# Fitting a minibinder to the hydrophobic face of LolA

This site asks a binder to cover a broad spread of aliphatic and aromatic side chains while also satisfying the arginines, glutamines and backbone groups scattered among them. Burying the first kind is favorable, but burying the second without a partner is costly. The target is the outer membrane lipoprotein carrier protein LolA from Synechococcales, and the binder is a 70-residue minibinder with three helices.

Target sequence: MSRALRASLVSLLLGSALALPLSGRAVTQAPFDLSERLETALNQSEGNVAALKSLFTPEQFAGLEERYRLFSSRFPQLNWSVRPGTATSDGRSTMQISVSGRRQQDGLSYSFYANQRLAVTTDSGLITNQEILSDQSVMTTAKESLPISLLIPDSVLTGSRYDVDVVVDKPLGDALLAGGLIALTPEQVLGQESPDIQLQPLGGGGLFKSVQAPFQPGIQTWAALLVHPEGVVSVSKQVRVVDDKRQLQP

Starting binder sequence: MSERRRRLRAFVRVFLDFDIFDVEDPAQLFNPSLLEELEEFLEKHKDEIDAEDRENMAELILKIIKEELE

Computed backbone of the complex, before any changes:
């Protein structure tokens, strides 16, 4: 029962057991936490695009650096939040992404907030595809923002009717509020021509429309504007127009 | 409309069009046509909105448009 037996039994048994569990854990290690890495990369100061770039294939990252820098320059104090979401019914991972920012200039206090649910596909830990499942943004000014809600579905079937409701969540007080609501196509959102929005008085606590979805699948953006002597609220929300019921609840 | 205004307006639209967070920019509505529409609204409703409030609403929109152009 010399040193050889002692060394053989202890080394083989403990080494094999430890190696198997460690080897199993290494093989079953989850991919990197995309949400935490993306949040960190987005919140880093100017010039730290290397971390952001490392999360995407070159194809997916093309043009993103310029857009990120331009967006970040508008609001000196952006705060990004990225949280893992519920997987889609077809098994894609999702993230809930939000951003808030403030800017004060010329006596105005601008507040911005946007929120997205994003489906992603990864390969070798890199984003290779993405799809926006929901998208909403708000920009507001003044000392007190007017609280509003866009009650608009995230997805609708082609040709179906749906409601577009802009609700003012607090009493309007004495001042007459000017409000407008317009639908925008992807081309109008990206185009250089200014949309023509018409203003009307808001006497009934909001703007309410019943509309028919396009017969072709696509994206329809709704934009609302409210003007009050104390401030302005501008909001947008995307509607996914789909031709397959399975896509309504992704 | 000056070329500077056009470049700044296009900049704002691109600014919020991330592929990963393709957020439409509500500021797209803040353009010279909006100021014209607001002035027509305020004239139409001048018996319902006092002069101070009308001036504040117009000045607010003008300030926002100038900010988007700079």
């Amino acid at each position: 029962m010399s040193r050889a037996l002692r060394a053989s039994l202890v080394s083989l048994l403990l080494g094999s057991a430890l190696a198997l569990p460690l080897s199993g854990r290494a093989v079953t290690q989850a991919p990197f936490d995309l949400s935490e890495r993306l949040e960190t990369a987005l919140n880093q100061s100017e010039g730290n695009v290397a971390a952001l770039k490392s999360l995407f294939t070159p194809e997916q990252f093309a043009g993103l650096e310029e857009r990120y820098r331009l967006f970040s320059s508008r609001f000196p104090q952006l705060n990004w939040s990225v949280r893992p979401g519920t997987a889609t019914s077809d098994g894609r991972s999702t993230m809930q992404i939000s951003v808030s920012g403030r800017r004060q200039q010329d006596g105005l206090s601008y507040s911005f907030y946007a929120n997205q649910r994003l489906a992603v596909t990864t390969d070798s830990g890199l984003i290779t595809n993405q799809e926006i499942l929901s998208d909403q943004s708000v920009m507001t000014t003044a000392k007190e923002s007017l609280p509003i809600s866009l009650l608009i579905p995230d997805s609708v079937l082609t040709g179906s009717r749906y409601d577009v409701d802009v609700v003012v969540d607090k009493p309007l007080g004495d001042a007459l509020l000017a409000g407008g609501l317009i639908a925008l196509t992807p081309e109008q959102v990206l185009g250089q021509e200014s949309p023509d929005i018409q203003l009307q008085p808001l006497g009934g606590g909001g703007l309410f429309k019943s509309v028919q979805a396009p017969f072709q699948p696509g994206i329809q953006t709704w934009a609302a504007l409210l003007v009050h002597p104390e401030g302005v609220v501008s909001v947008s929300k995307q509607v996914r127009v789909v031709d397959d019921k399975r896509q309504l609840q992704p | 409309m000056s070329e500077r205004r056009r470049r700044l307006r296009a900049f704002v639209r691109v600014f919020l069009d991330f592929d990963i967070f393709d957020v439409e920019d509500p500021a797209q509505l803040f353009n010279p046509s909006l100021l014209e529409e607001l002035e027509e609204f305020l004239e139409k409703h001048k018996d319902e909105i006092d002069a101070e409030d009308r001036e504040n609403m117009a000045e607010l929109i003008l300030k926002i448009i100038k900010e988007e152009l700079e």

All structures and outcomes here are computed rather than measured, with each swap's effect inferred from how a prediction rates the interface.

At the start, a long loop between the binder's first two helices lies against the target's strands and helices. Binder helices 2 and 3 cover the area around target Leu199, Val227 and Pro229. Each design is made from the current lead and compared with it.

## A27Y

Binder Ala27, in the long loop, only grazes target Arg74. With tyrosine there, predicted affinity is lower. No reliable pose emerges; the ring may lack room in this arrangement of the loop.

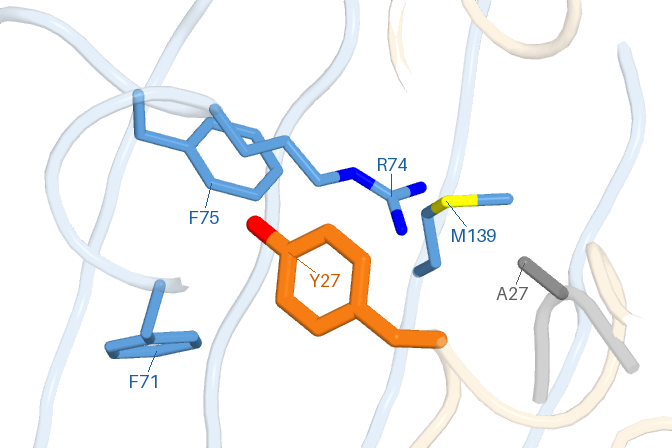
A27Y laid onto the earlier pose, with the old side chain gray, the new one orange, and target Phe71, Arg74, Phe75 and Met139 blue. Dashes in these pictures mark polar contacts in a single prediction; only those that persist from model to model count as bonds in the text.

## V23Y

Val23 of the binder loop rests against target Ala114. Swapping it for tyrosine lowers predicted affinity. The binder's placement becomes uncertain, so crowding by the larger side chain is only a possible cause.

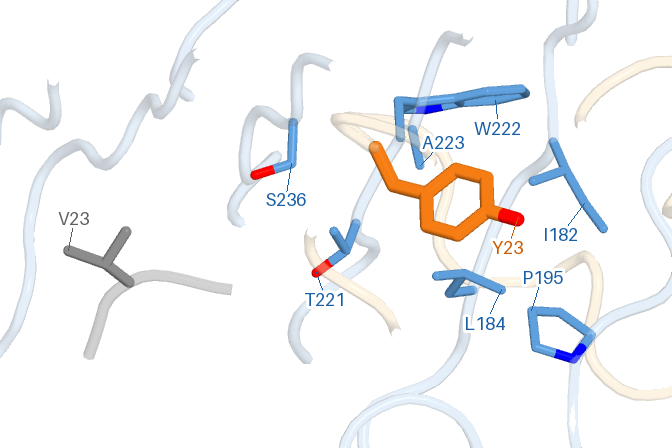
V23Y laid onto the earlier pose, with target Ile182, Leu184, Pro195 and Trp222.

## F21H/E24L

In the binder loop, Phe21 contacts target Leu42 and Trp80. Binder Glu24 lies against target Val189 and Thr221, and its backbone hydrogen-bonds to Ser137. Predicted affinity is lower for the pair, and the pose is unresolved. A more polar ring may suit the surroundings of Phe21 poorly, but neither swap is isolated.

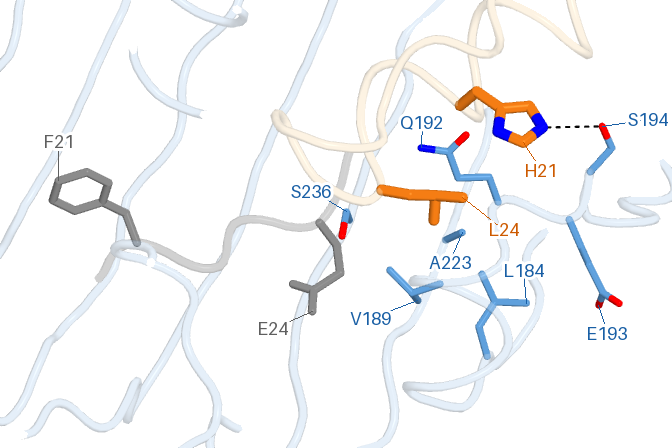
F21H/E24L, with target Leu184, Val189, Ser194 and Ala223.

## Q28I

Binder Gln28, also in the loop, hydrogen-bonds to the backbone of target Gln188 and touches Val189 and Pro195. Isoleucine gives lower predicted affinity and no dependable pose. Its side chain cannot make that hydrogen bond, which may explain the loss.

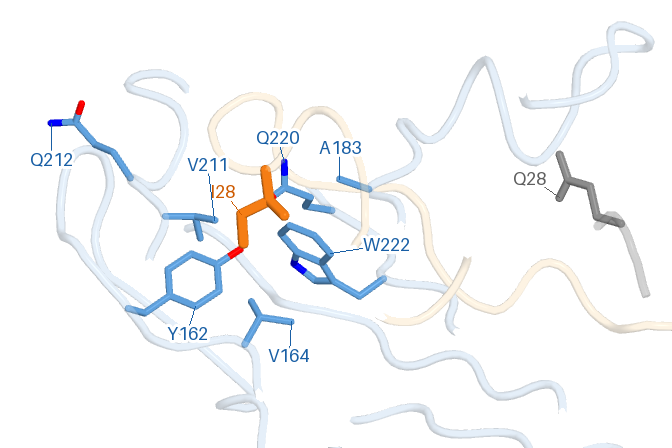
Q28I laid onto the earlier pose, with target Tyr162, Val164, Val211 and Trp222.

## R13K

Arg13, on binder helix 1, just brushes target Val189 and Gly191. Lysine keeps the charge, yet predicted affinity is lower. The binder cannot be placed reliably, and such faint contacts do not explain why.

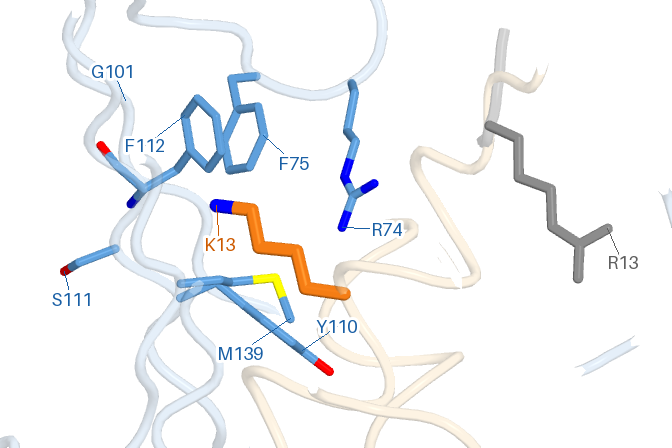
R13K laid onto the earlier pose, with target Arg74, Phe75, Tyr110 and Phe112.

## L16K/S33A

Binder Leu16, on helix 1, has no consistent target contact, and Ser33, on helix 2, only skims target Asp196. The double swap lowers predicted affinity and leaves the pose uncertain. The contacts offer no clear cause.

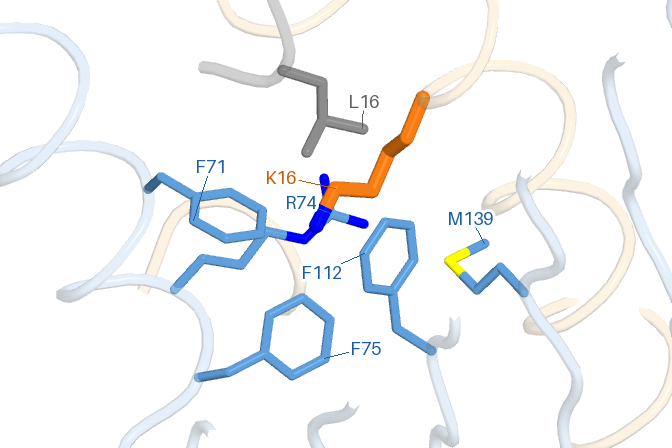
L16K laid onto the earlier pose, with target Phe71, Arg74, Phe112 and Met139.

## I61M

Ile61, on binder helix 3, sits against target Val227 and Val232. With methionine, predicted affinity is about the same, so the starting design remains the current lead. In a shifted pose, Met61 keeps only Val227, which binder Leu38 now also reaches. The gain and loss may offset each other.

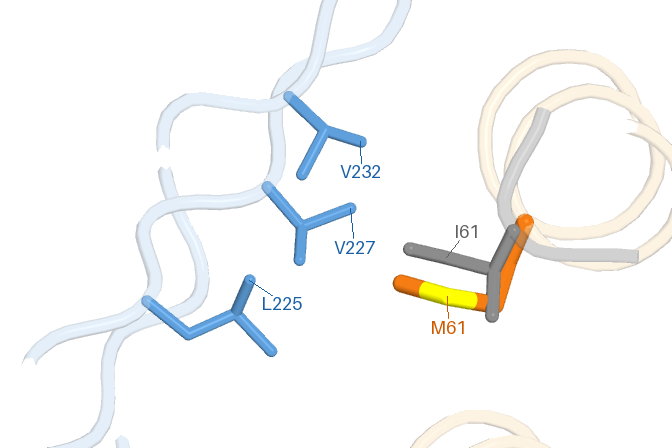
I61M, with target Leu225, Val227 and Val232.

## E24A

This swap shortens binder Glu24, the loop residue that contacts target Val189 and Thr221 and bonds through its backbone to Ser137. Predicted affinity is higher, and E24A is carried forward in the current lead.

The pose shifts, leaving Ala24 in only light contact with those three residues and with target Leu9 and Ser236. Since alanine adds no firm contact, the benefit may come from removing a carboxylate that is costly to bury, or from letting the loop settle differently.

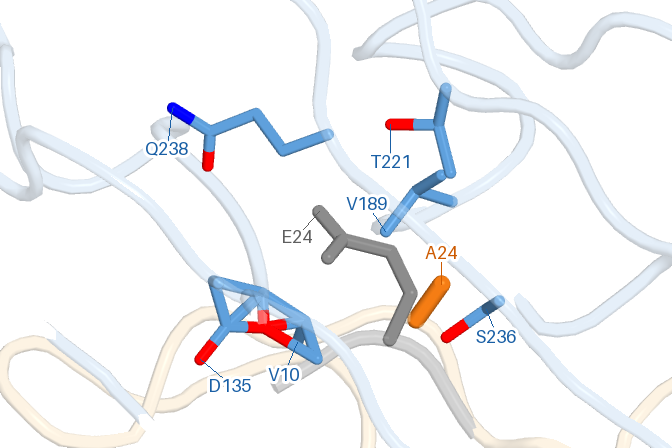
E24A, with target Asp135, Val189, Thr221 and Ser236.

## F11N/M57W

Binder Phe11, on helix 1, leans on target Arg74, while binder Met57, on helix 3, meets target Val227 and Pro229. Predicted affinity drops, and no trustworthy pose results. Either the lost ring at position 11 or the added bulk at 57 could be responsible.

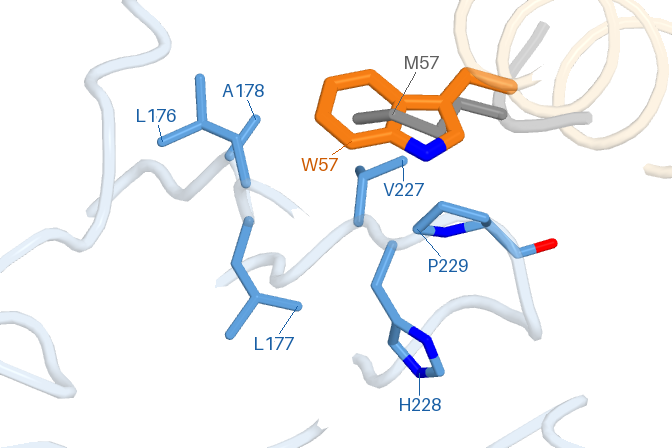
M57W, with target Leu176, Val227, His228 and Pro229.

## A24E/E37S

Binder Ala24 makes only glancing contacts. Glu37, on binder helix 2, lies along target Gln198 and Leu199 and hydrogen-bonds to the Leu199 backbone. This design has lower predicted affinity.

In a shifted pose, the restored Glu24 hydrogen-bonds to target Ser137 and Thr221. Ser37 bonds to the backbones of target Ile197 and Leu199 but loses glutamate's packing. Binder Val23 moves from target Asp135 back to Ala114. Undoing E24A probably contributes, although the two effects cannot be separated.

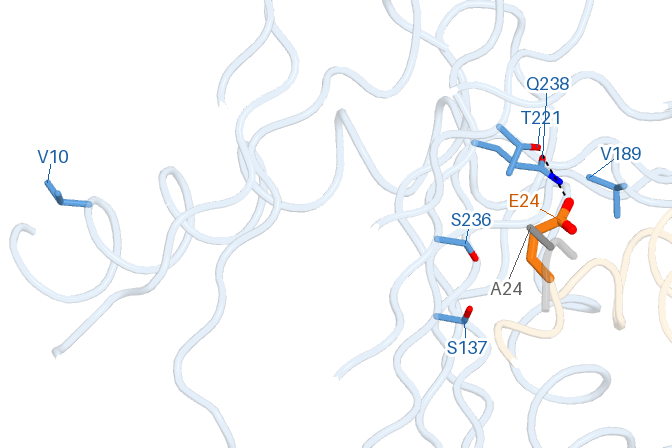
A24E, with target Ser137, Val189, Thr221 and Ser236.

## E37Y

Here binder Glu37, with its packing on target Gln198 and Leu199 and its hydrogen bond, is swapped alone. Predicted affinity is far lower, and the pose is undetermined. A rigid ring probably cannot reproduce the way a flexible glutamate reaches the target backbone.

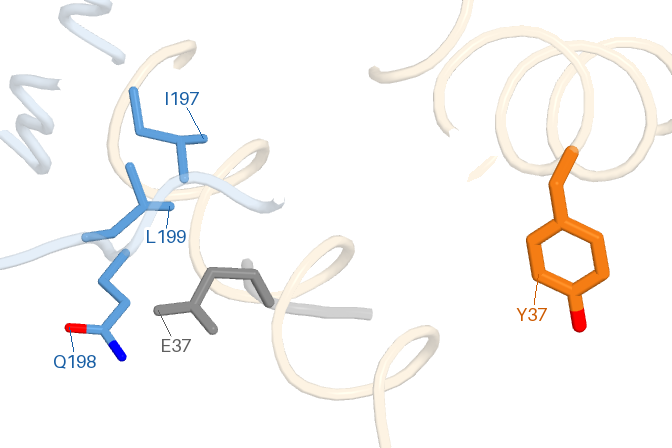
E37Y laid onto the earlier pose, with target Ile197, Gln198 and Leu199.

## M57G

Binder Met57 covers target Val227 and Pro229. Glycine brings a large fall in predicted affinity, with no reliable placement. Removing the side chain likely sacrifices hydrophobic packing and may also destabilize helix 3.

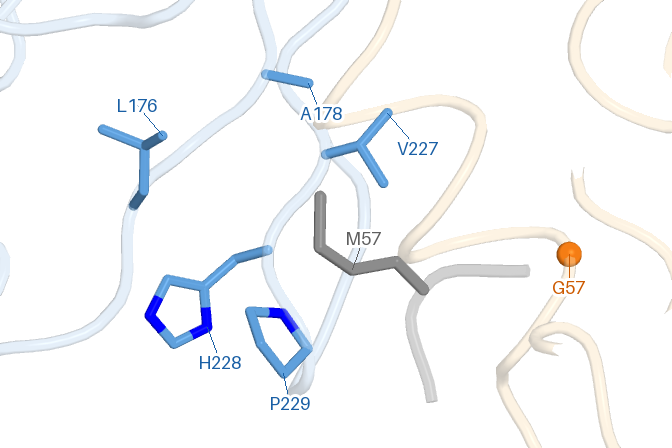
M57G laid onto the earlier pose, with target Leu176, Val227 and Pro229.

## R9K/P26A

Arg9, on binder helix 1, makes no lasting target contact. Pro26, in the binder loop, nestles among target Phe112, Ser137, Met139 and Ser234, with a backbone hydrogen bond to Ser234. Together the swaps give much lower predicted affinity and an uncertain pose. Losing proline's packing and rigidity is the likelier cause, but R9K cannot be excluded.

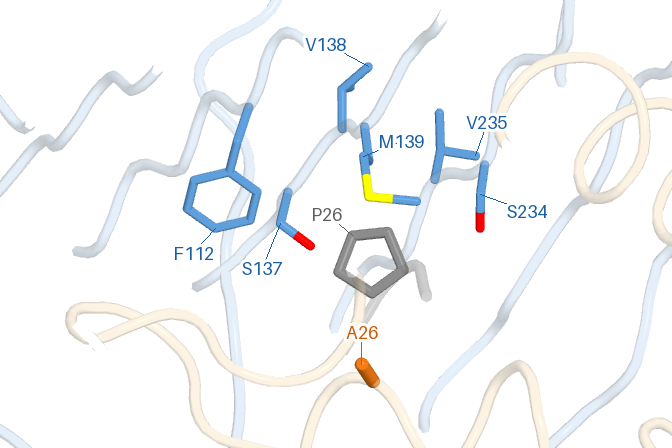
P26A laid onto the earlier pose, with target Phe112, Ser137, Met139 and Ser234.

## M57I

Isoleucine replaces binder Met57 at its contact with target Val227 and Pro229. Predicted affinity is lower, and the pose is unclear. Alongside glycine and the paired tryptophan swap, this suggests that the position needs methionine's length and flexibility as well as hydrophobicity.

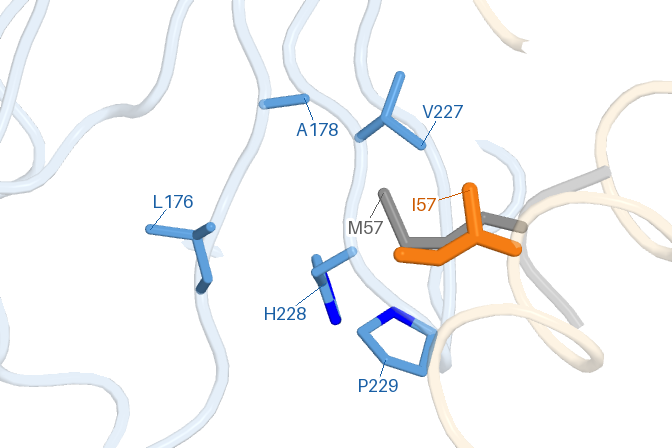
M57I, with target Leu176, Ala178, Val227 and Pro229.

## I61L/E67D

On binder helix 3, Ile61 contacts target Val227 and Val232. Binder Glu67 forms a salt bridge with target Arg103 and rests on Gln105 and Tyr110. Predicted affinity is higher, and both swaps join E24A in the current lead.

The pose shifts, and Leu61 has no persistent target contact. Asp67 gives up the salt bridge but hydrogen-bonds to target Gln105 and Tyr110, despite the nearby like charge of Asp106. Binder Phe21 gains target Phe71, and binder Leu38 gains target Val227. The new bonds or the reseating may explain the improvement, but neither swap can be credited alone.

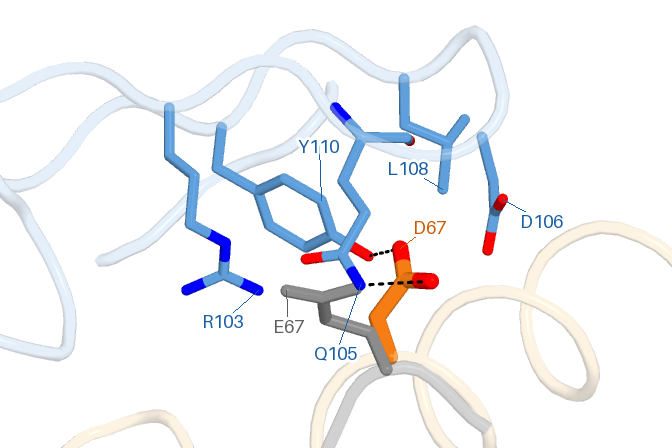
E67D, with target Arg103, Gln105, Asp106 and Tyr110.

## A27Y

In the current lead, binder Ala27 rests against target Met139. With tyrosine, predicted affinity is far higher, and the swap is carried forward.

Tyr27 lies against target Arg74, Tyr110 and Met139 and hydrogen-bonds to Arg103, a mixed environment that plausibly suits a ring with a polar tip. Elsewhere, binder Phe18 gains a backbone hydrogen bond with target Ile132 and binder Phe21 gains target Leu42, while binder Gln28 and Leu60 lose some packing. The same swap lowers predicted affinity in the starting design, so the intervening swaps may have repositioned the loop to admit the ring.

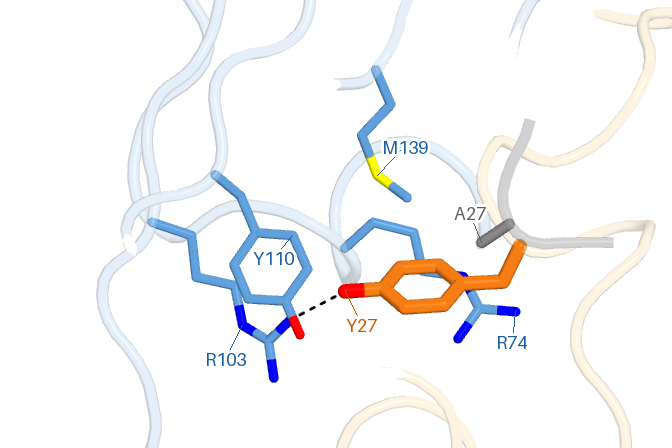
A27Y, with target Arg74, Arg103, Tyr110 and Met139.

## F21N

Binder Phe21 is now surrounded by target Leu42, Leu64, Arg67, Tyr68, Phe71 and Trp80. Asparagine makes predicted affinity far lower. The pose shifts, Asn21 merely grazes target Ile219 and Gln238, and binder Phe18 loses its hold on target Ile132 and Pro186. A small amide likely cannot anchor the loop in this largely hydrophobic pocket.

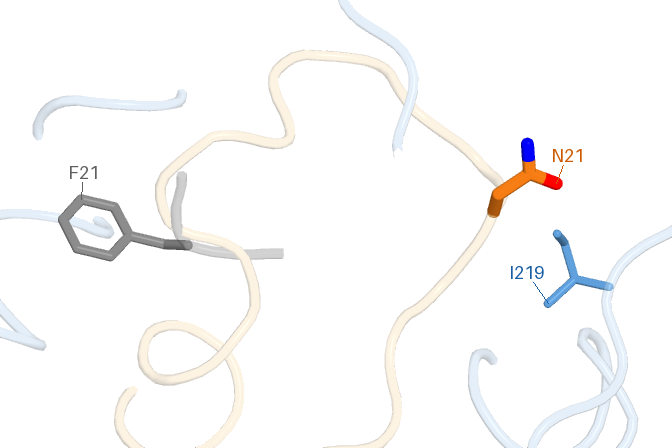
F21N, with the old binder laid onto the new pose and target Ile219 shown.

## I20E

Ile20, in the binder loop, touches target Ile97, and its backbone hydrogen-bonds to target Gln116 and Gln130. Predicted affinity falls steeply with glutamate. In the altered pose, Glu20 lies against target Leu190, and binder Phe18 again loses target Ile132 and Pro186. The cost of burying a charge beside Ile97 probably displaces the loop, and new contacts elsewhere do not compensate.

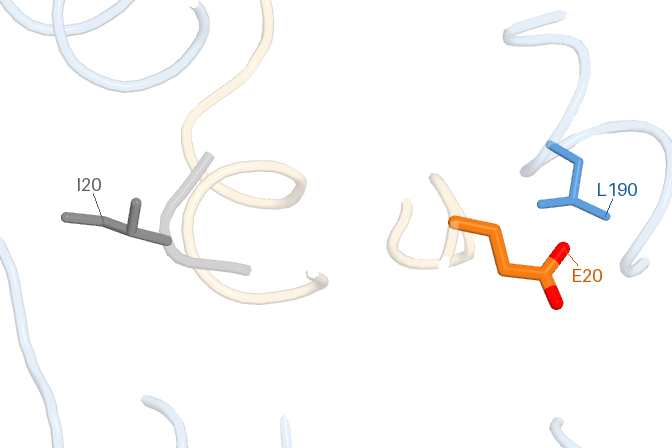
I20E, with the old binder laid onto the new pose and target Leu190 shown.

## E24A/A27Y/I61L/E67D

The best design overall carries these four swaps. Its predicted affinity is far higher than the starting design's, and its interface is modelled with confidence.

Final binder sequence: MSERRRRLRAFVRVFLDFDIFDVADPYQLFNPSLLEELEEFLEKHKDEIDAEDRENMAELLLKIIKDELE

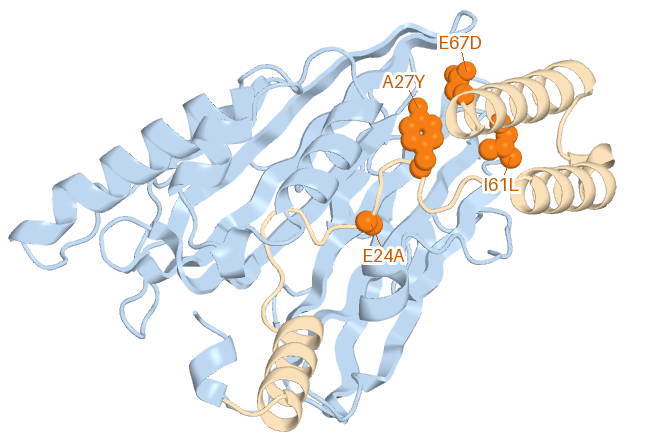
The whole final complex, with the target pale blue, the binder pale orange and the E24A/A27Y/I61L/E67D side chains as orange spheres.

## What this target wants

The predictions favor a binder loop with hydrophobic anchors: Ile20 against target Ile97, and Phe21 in the pocket around target Phe71 and Trp80. They also favor alanine over glutamate at binder position 24, a hydrogen-bonding glutamine at 28, and probably proline at 26. Tyrosine at 27 gives the largest predicted gain, but that gain is seen only with E24A/I61L/E67D already present.

On the binder's helices, the predictions favor Glu37 reaching the backbone of target Leu199, and a flexible Met57 over target Val227 and Pro229. Binder Leu61 and Asp67 are favored as a pair, with position 61 appearing tolerant of similar hydrophobic side chains. Binder Leu29, Phe30, Leu34, Phe41 and Ile64 add modelled hydrophobic contacts, though no swap tests them.

The predictions argue against polar or charged replacements at binder positions 20 and 21, a bulky ring at 37 or (in the starting design) at 23, and shortening or branching Met57.